This nanobody, a single-domain antibody, is modelled against pseudoazurin, a small bacterial copper protein that carries electrons. The structures and the verdicts on binding below are all computed, and no experiment stands behind them.

Target, pseudoazurin: MKKYLTKTLFLVVCAFSVVSHAAEHTVKMLNSGKNGSMVFEPAVLKVSVGDTVKFEATDGGHNSASIPGLIPAGAKAWQGNLNQDIAVKFDKEGVYVYQCTPHVVLAMVGVVVVGDATNLEEIKQSSAQLQKSFVMNQDRLGTYLATLK
Starting design: QVQLVESGGGLVQAGDSLTLSCAASGRTSGVWSLGWFRQHPGKEREFVASIIVEDDYIYYADSVKGRFTISRDDVKNMVYLQMNSLKPEDTAVYYCAAIRLNPGDERPLPKIYWGQGTQVTVSS

Structure prediction before any mutation:
Amino acid sequence: MKKYLTKTLFLVVCAFSVVSHAAEHTVKMLNSGKNGSMVFEPAVLKVSVGDTVKFEATDGGHNSASIPGLIPAGAKAWQGNLNQDIAVKFDKEGVYVYQCTPHVVLAMVGVVVVGDATNLEEIKQSSAQLQKSFVMNQDRLGTYLATLK
Amino acid sequence: QVQLVESGGGLVQAGDSLTLSCAASGRTSGVWSLGWFRQHPGKEREFVASIIVEDDYIYYADSVKGRFTISRDDVKNMVYLQMNSLKPEDTAVYYCAAIRLNPGDERPLPKIYWGQGTQVTVSS
């Protein structure tokens, strides 16, 4: 009489879920790299929603900070201290432009894309004034953004 | 309000040393980078050296590393560029610059203040 109770256990198998882990990515803060002097590497990084990016103080005198107006609406800003690693969790989809604060005029900037680049055209338009403030490598940010769809 | 006045430029021979000075006044509160840029004839300005005032972190362009030394004197509001082992390729107008970095809870675009420049000519 108990063999009919085992048929209800088949519905419990549907609750078996695979727990996926959010990934952690590393961006190095460098005096010199593939894209020249004063760079983040990789300079353009694609991640998934919920991923973390660790900005690593590989060379001294750098930080990572989001640029006001160059992140998705409603996204959380960040500002790392000089010479310190900072880990940032990305919960909002879109394109983020960030800087090394003391070196932004040298175009020490980077791009994180979280999921789809939903705000890319806004970022291209809004970054034009920043690019004019660069005293070197004035095309760098535009080149980075042109790699995105 | 920010005022930058360079001095110490001149004509020297290859292998000589020269010290540039910049009187840098009128900086407001906040984090500042002070530095030197140069402009070769017919070229855009290029970075030479800088120092972050708060932390004294120093950065050099690869082309001058090991030959040039940046320093500052807070009491006198001076920034210096000691240039050793000068080459004809170092011939340029040298500009002092002050860069206001973003203050904590305000995030304006960085603003750059320039001096008038001082000519350095290195003959072979």
């Amino acid at each position: 009489m108990k063999k009919y109770l085992t048929k209800t256990l088949f519905l419990v198998v549907c609750a078996f879920s695979v727990v996926s882990h959010a990934a952690e990515h590393t961006v190095k803060m460098l005096n010199s790299g593939k894209n020249g002097s004063m760079v983040f590497e990789p300079a353009v990084l694609k991640v998934s929603v919920g991923d973390t990016v660790k900005f690593e103080a590989t060379d001294g005198g750098h930080n990572s900070a989001s640029i006001p107006g160059l992140i998705p609406a409603g996204a959380k800003a960040w500002q790392g201290n000089l010479n310190q690693d900072i880990a940032v969790k990305f919960d909002k989809e879109g394109v983020y432009v960030y800087q090394c604060t003391p070196h932004v005029v040298l175009a020490m900037v980077g791009v994180v894309v979280v999921g789809d680049a939903t705000n890319l055209e806004e970022i291209k338009q809004s970054s034009a004034q920043l690019q004019k403030s660069f005293v070197m490598n004035q095309d760098r940010l535009g080149t980075y953004l042109a790699t995105l769809k | 309000q920010v005022q930058l006045v360079e001095s110490g430029g001149g004509l020297v021979q290859a292998g000589d040393s020269l010290t540039l000075s910049c009187a840098a006044s009128g900086r407001t509160s906040g984090v500042w980078s002070l530095g030197w840029f140069r402009q070769h004839p017919g070229k855009e300005r290029e970075f030479v050296a800088s120092i972050i005032v708060e932390d004294d972190y120093i950065y050099y362009a690869d082309s001058v590393k090991g030959r040039f030394t940046i320093s500052r004197d807070d009491v006198k509001n001076m920034v210096y560029l000691q240039m050793n082992s000068l080459k004809p390729e170092d011939t340029a107008v040298y500009y002092c610059a002050a860069i206001r970095l973003n203050p904590g809870d305000e995030r304006p675009l960085p603003k750059i203040y320039w001096g008038q420049g001082t000519q350095v000519t290195v003959s072979s």

Residues are numbered sequentially along each chain shown. The starting design lays its second and third binding loops (CDR2 and CDR3), plus some framework, over a largely nonpolar patch of the target. In CDR2, I52 touches the target's L82 and P102, Y57 packs on G61 and N83 and hydrogen-bonds to N83, and Y59 rests on M38. In CDR3, I99, P110 and I112 meet V105, with P110 also on V104; L101 covers T101 and P102, and L109 covers Q129 and L130. Framework residues F37, F47 and W114 reach L106, V135 and M136.

What happens when CDR2 and CDR3 each receive a more polar side chain, Y57→K/L101→N? The design is less likely to bind, by the model, than the starting design, which remains the working design. Y57 had packed on the target's G61 and N83, and L101 on T101 and P102; neither replacement is placed with confidence. Asparagine probably offers P102 less nonpolar surface than leucine, but the two edits can't be separated.

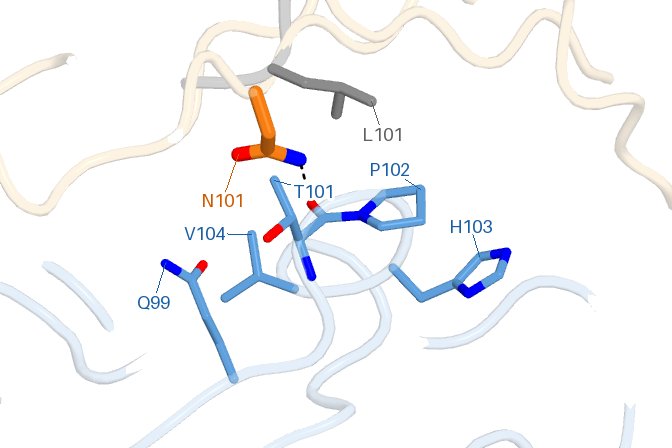
L101→N, with the old side chain in gray, the new one in orange and the target's residues, including T101 and P102, in blue. Throughout, dashed lines are the polar contacts of just the one model drawn; the discussion ignores those that don't recur across predictions.

Position 101 can also take an aromatic ring. How does I58→K/L101→Y fare, with the other edit in CDR2? By the model, this design is more likely to bind, and both edits are carried forward. Y101 keeps L101's contacts with the target's T101 and P102, while residue 58 has no steady target contact before or after. A plausible inference is that the broader aromatic side chain covers this spot better, though the contacts alone don't prove it.

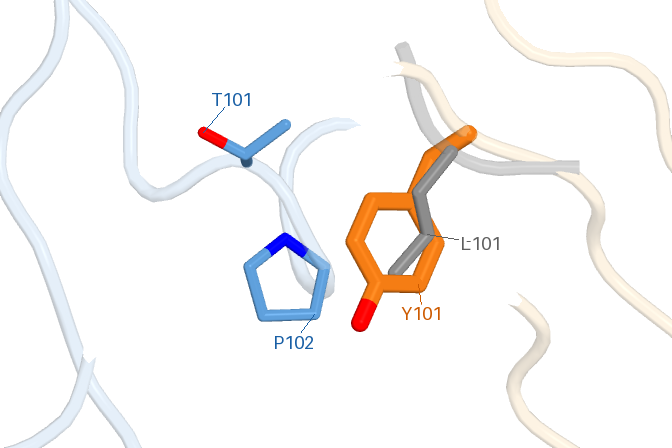
L101→Y beside the target's T101 and P102.

Can one nonpolar side chain stand in for another, as in I52→L/I99→V? It can here: the design is more likely to bind, by the model, and becomes the working design. L52 still packs on the target's P102 but trades L82 for G61, and V99 stays on V105. Elsewhere, the Y59 side chain gains a hydrogen bond to the backbone of G60. Both sites stay nonpolar, which suits their neighbors, but the contacts don't show which edit matters more.

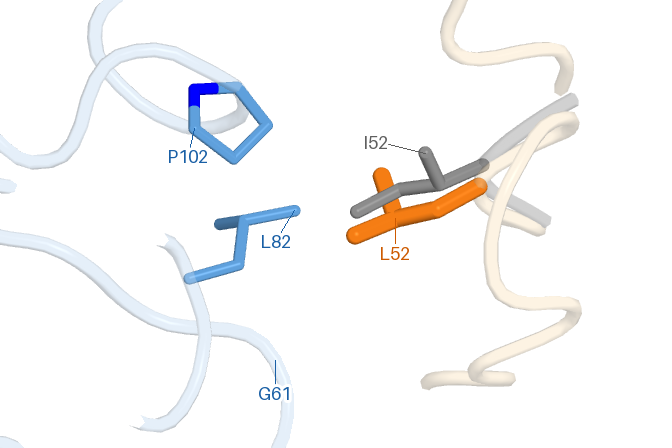
I52→L near the target's G61, L82 and P102.

Now consider charge in both loops: what does Y59→R/G104→D do? This design is much less likely to bind, by the model, so the working design stands. Y59 had packed on the target's N31, M38, G61 and H103, its side chain hydrogen-bonding to the backbone of G60 and G61. G104 had used its own backbone to hydrogen-bond to Q79. Neither new residue has a confident position. Arginine lacks tyrosine's aromatic ring, a likely part of the loss.

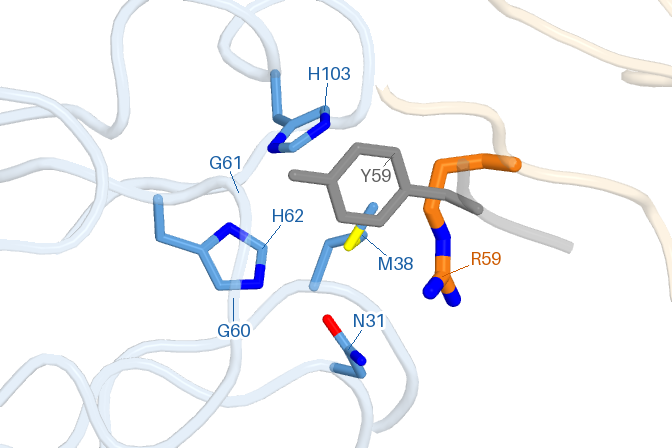
Y59→R near the target's N31, M38, G60, G61 and H103.

Suppose one CDR2 tyrosine shrinks and another grows, Y57→A/Y59→W. Is the surface still covered? By the model, the design is much less likely to bind than the working design, which is kept. A57 has only a slight contact with the target's G61, losing G60 and N83 along with the hydrogen bond to N83. W59 still packs on M38, G61 and H103 and adds H62, but its hydrogen bonds to the glycine backbone are gone. Alanine's small size probably leaves a gap.

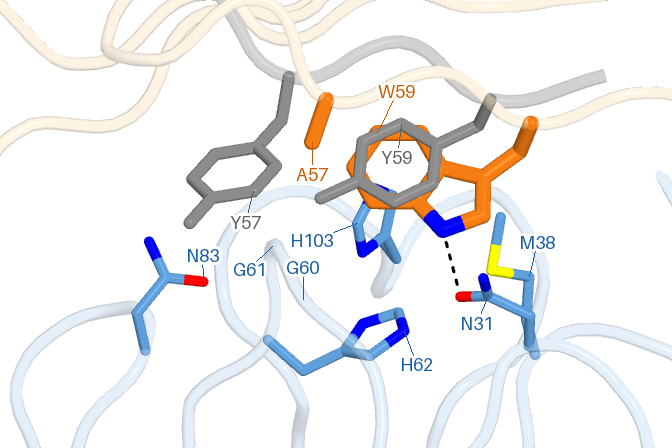
Y57→A and Y59→W around the target's M38, G60, G61, N83 and H103.

Would a rigid residue and a polar one serve CDR3, as G104→P/L109→N? The result is less likely to bind, by the model, and the working design is unchanged. P104 packs on the target's Q79 in place of the backbone hydrogen bond, while N109 has no steady contact where L109 covered Q129 and L130. P108 gains I67 and I112 gains V135, evidently without making up the difference. Swapping nonpolar leucine for polar asparagine is a likely cost.

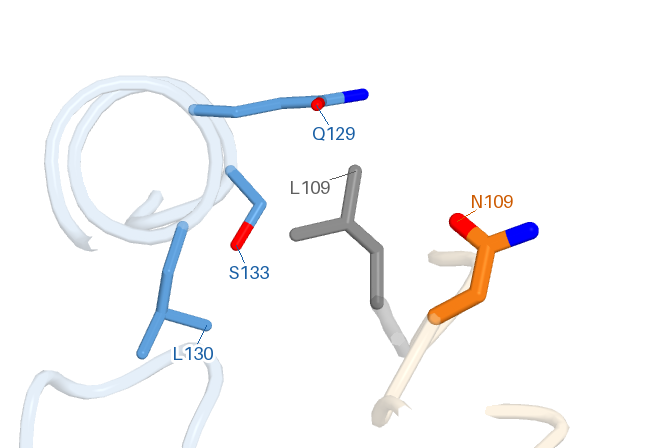
L109→N near the target's Q129, L130 and S133.

What if both CDR3 edits stay nonpolar or aromatic, Y101→W/L109→I? Much less likely to bind, by the model, this design is set aside. In the working design, Y101 packs on the target's L82, T101 and P102, and L109 on Q129 and L130; the replacements have no confident placement. Tryptophan's extra bulk may be hard to fit, but the edits arrive together and the contacts cannot assign blame.

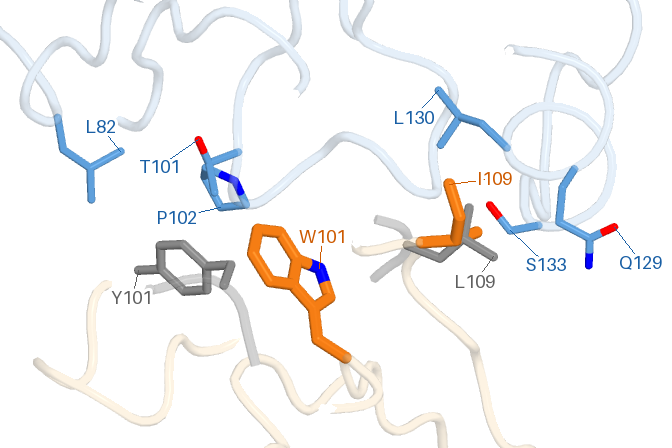
Y101→W and L109→I near the target's L82, P102, Q129 and L130.

How sensitive is the edge of CDR2 to modest changes, S50→V/D55→E? The design is less likely to bind, by the model, and the working design continues. V50 keeps the same light contact with the target's H103 that S50 had. D55 grazes L82 and N83, whereas E55 grazes only L82. Such small differences don't really explain the result.

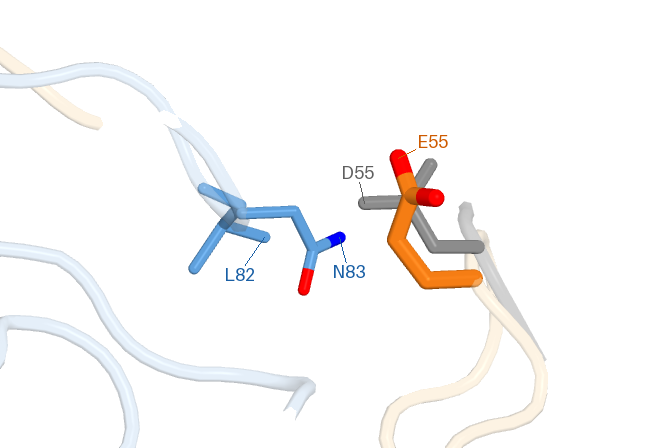
D55→E near the target's L82 and N83.

Could larger side chains add contact in CDR3, with D105→Y/P110→I? They do add some, yet by the model the design is less likely to bind, and the working design stays. Y105 packs on the target's P68 instead of grazing Q79, and I110 keeps V104 and V105 while adding S133. But the whole pose shifts: L52 leaves G61, the Y59 side chain loses its bond to the G60 backbone, and the G104 backbone loses Q79. The local gains probably don't repay those losses.

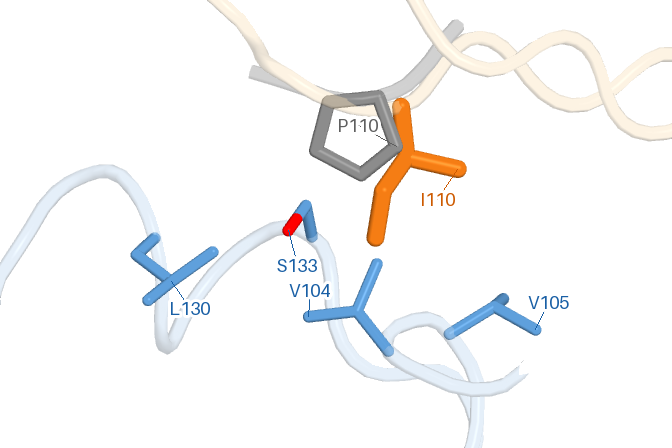
P110→I near the target's V104, V105, L130 and S133.

Does the ring at 101 need its hydroxyl, and can an acidic neighbor become aromatic, as Y101→F/E106→F? This design is much less likely to bind, by the model, leaving the working design in place. Y101 had covered the target's L82, T101 and P102, and E106 had brushed P68; neither phenylalanine is confidently placed. Replacing charged E106 with a large nonpolar ring may disturb the loop, but this pair can't settle the value of F101.

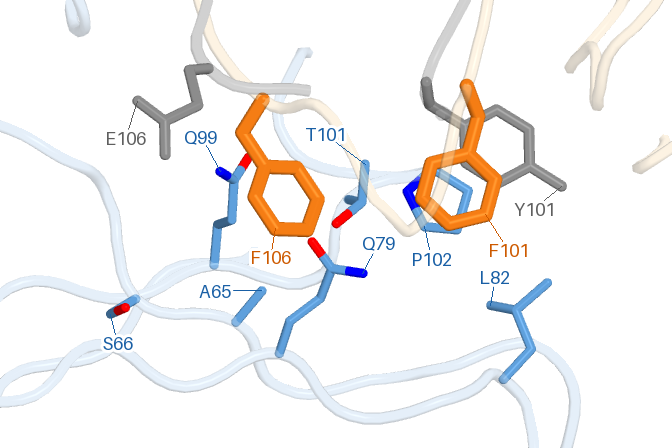
Y101→F and E106→F near the target's Q79, L82, T101 and P102.

What follows from two new acidic residues, Y57→D/P103→D? By the model, the design becomes much less likely to bind, and neither edit is kept. D57 merely touches the target's N83, where Y57 had packed on G60, G61 and N83 with a hydrogen bond to N83. D103 loses P103's faint contact with Q79. L52 also leaves G61, while the bonds from the Y59 side chain to G60's backbone and from G104's backbone to Q79 disappear. Aspartate is probably too small to replace tyrosine's coverage.

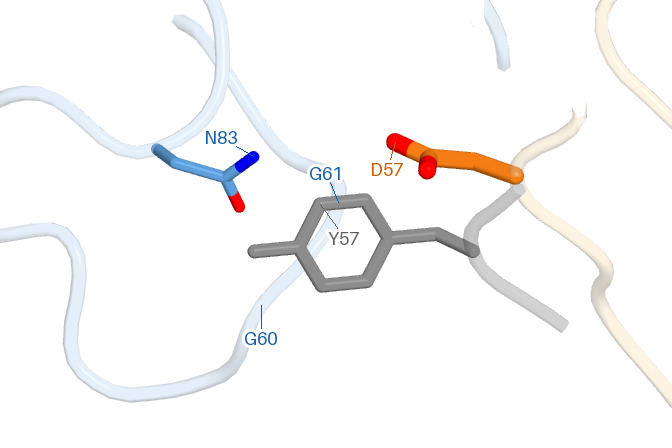
Y57→D near the target's G60, G61 and N83.

If CDR3 gets a longer nonpolar residue and a small polar one, V99→L/Y101→S, does it still fit? The model makes this design much less likely to bind, so the working design remains. V99 had packed on the target's V105, and Y101 on L82, T101 and P102; the new side chains have no confident position. Serine lacks the aromatic surface of tyrosine, a probable weakness, though V99→L may contribute.

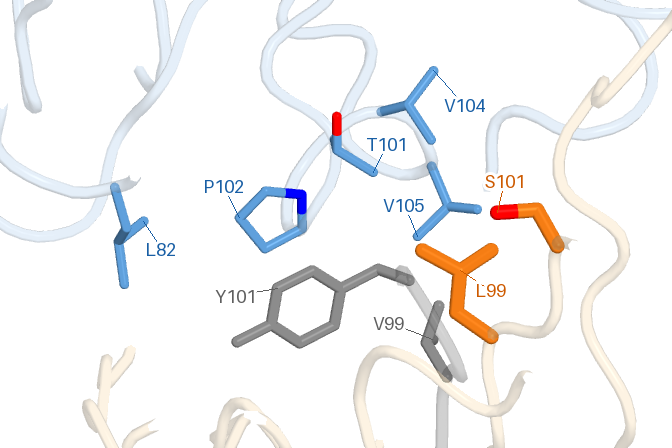
V99→L and Y101→S near the target's L82, P102, V104 and V105.

Can an uncharged polar residue replace Y57, in Y57→Q/P103→S? Again the design is much less likely to bind, by the model, and the working design is retained. Q57 only skims the target's G60, G61 and N83, without the hydrogen bond to N83, and S103 has no steady contact. The pose shifts, with Y59's side chain losing the G61 backbone, G104's backbone losing Q79, and L109 losing Q129. Glutamine has no aromatic ring to spread over the glycines, which may be part of the reason.

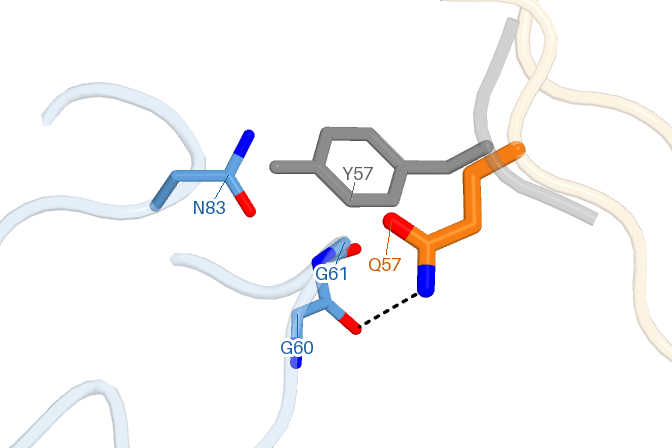
Y57→Q near the target's G60, G61 and N83.

Take two leucines in contact with the target and make both polar, L52→R/L109→T: what becomes of them? The design is much less likely to bind, by the model, and is not carried forward. L52 had packed on the target's G61 and P102, and L109 on Q129 and L130; confidence in both replacements is lacking. Charge at 52 and lost nonpolar surface at 109 are both plausible costs, and the pair leaves them entangled.

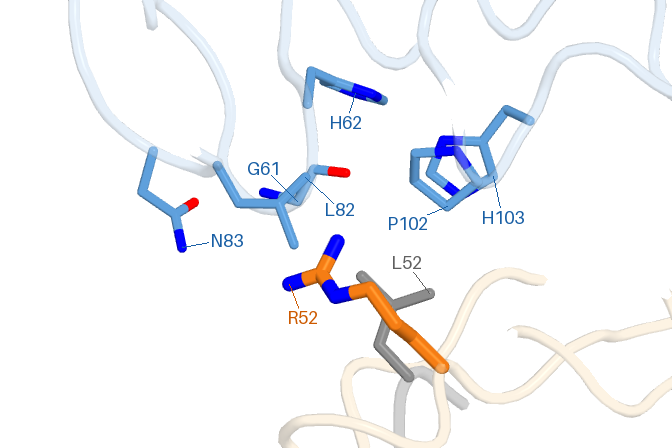
L52→R near the target's G61, L82, N83, P102 and H103.

Is tryptophan at 101 better accompanied by a smaller, uncharged neighbor, as Y101→W/R107→S? Less likely to bind, by the model, this design also leaves the working design in place. W101 keeps the target's T101 and P102 but loses L82, and residue 107 has no steady contact either way. Y57's side chain gains a hydrogen bond to the G60 backbone, while P110 loses V105. Tryptophan's size may again be awkward, though R107→S is not excluded.

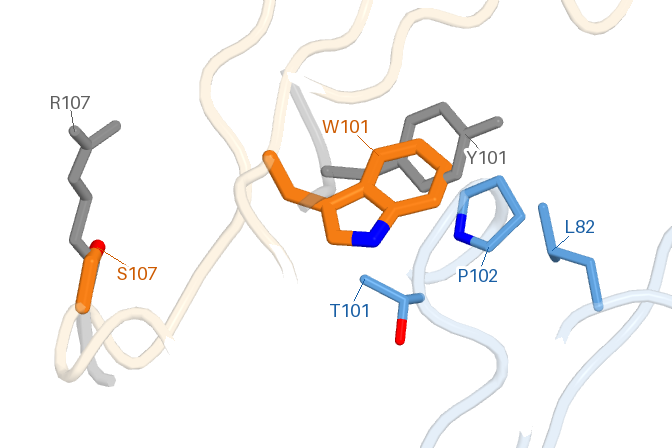
Y101→W, made with R107→S, near the target's L82, T101 and P102.

What if a new acidic group in CDR1 does find a partner, with S33→E/Y101→W? Even so, the design is less likely to bind, by the model, and the working design holds. E33 packs on the target's P102 and hydrogen-bonds to H103, but W101 keeps only T101. In a shifted pose, F47 trades M136 for M38, I112 gains V135, Y57 loses G60, and G104's backbone loses Q79. One new polar bond apparently doesn't offset the rest.

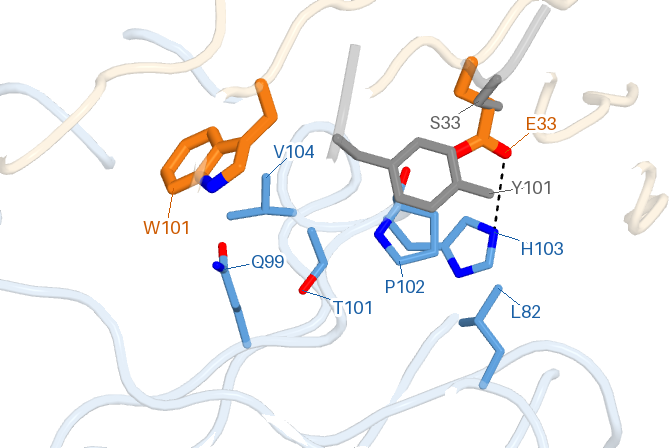
S33→E and Y101→W near the target's L82, T101, P102 and H103.

Tyrosine at 52 and phenylalanine at 101 place a ring in each loop: how does L52→Y/Y101→F do? It is more likely to bind, by the model, and both edits enter the working design. Y52 packs on the target's L82 and P102, giving up G61; F101 holds T101 and P102 and swaps L82 for V104. D55 gains L82 and P108 gains P68. Y59 gains P102 but loses M38 and its bond to G60's backbone, and F47 loses M136. Aromatic surface against these mostly nonpolar residues is a reasonable explanation, shared between the edits.

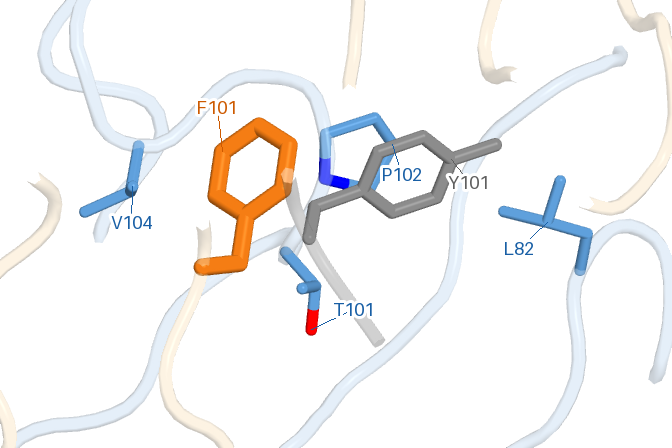
Y101→F near the target's L82, T101, P102 and V104.

With those rings in place, can D55→G/P108→Y be tolerated? By the model, the design is much less likely to bind than the working design, which is kept. G55 has no side chain to reach the target's L82, while Y108 still packs on P68. W32 gains T101 and P110 gains L130, but F101 loses T101, P102 and V104. That loss of aromatic coverage probably matters, though the contacts don't reveal which edit causes it.

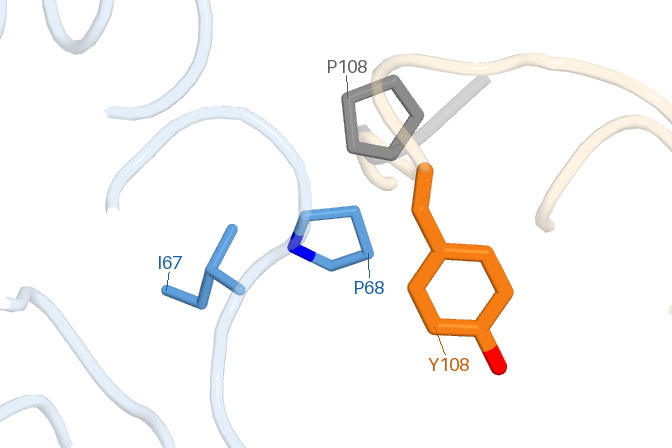
P108→Y near the target's I67 and P68.

The best design overall is therefore the one completed by L52→Y/Y101→F. It differs from the starting design by I52→Y, I58→K, I99→V and L101→F, and is much more likely to bind, by the model, with a confidently predicted interface.

Final design: QVQLVESGGGLVQAGDSLTLSCAASGRTSGVWSLGWFRQHPGKEREFVASIYVEDDYKYYADSVKGRFTISRDDVKNMVYLQMNSLKPEDTAVYYCAAVRFNPGDERPLPKIYWGQGTQVTVSS

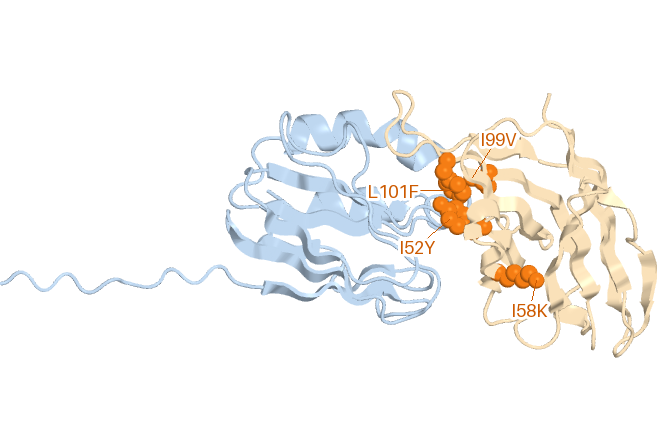
The whole final complex, with the target in pale blue, the binder in pale orange and the side chains that differ from the start as orange spheres.

What does this target want from a binder? The predictions favor aromatic surface at 52 and 101, facing the target's L82, T101, P102 and V104. At 101, phenylalanine and tyrosine each appear in improved designs, whereas asparagine, serine and tryptophan appear only in weaker ones; phenylalanine also fails beside E106→F, so company matters. Tyrosine looks best kept at 57 and 59, where it covers the glycine-rich G60 and G61 and can hydrogen-bond. Compact nonpolar residues suit 99, against V105, and leucine suits 109, against Q129 and L130. P110 and the framework's F37 and W114 complete the nonpolar contact with V104, V105, L106 and V135.

The predictions advise against charge at 59, small or polar replacements at 57, and added bulk that shifts the pose. Keeping G104 and D55 also looks prudent. Every design tested here combines two edits, so these are patterns to test singly, not proven effects of individual residues.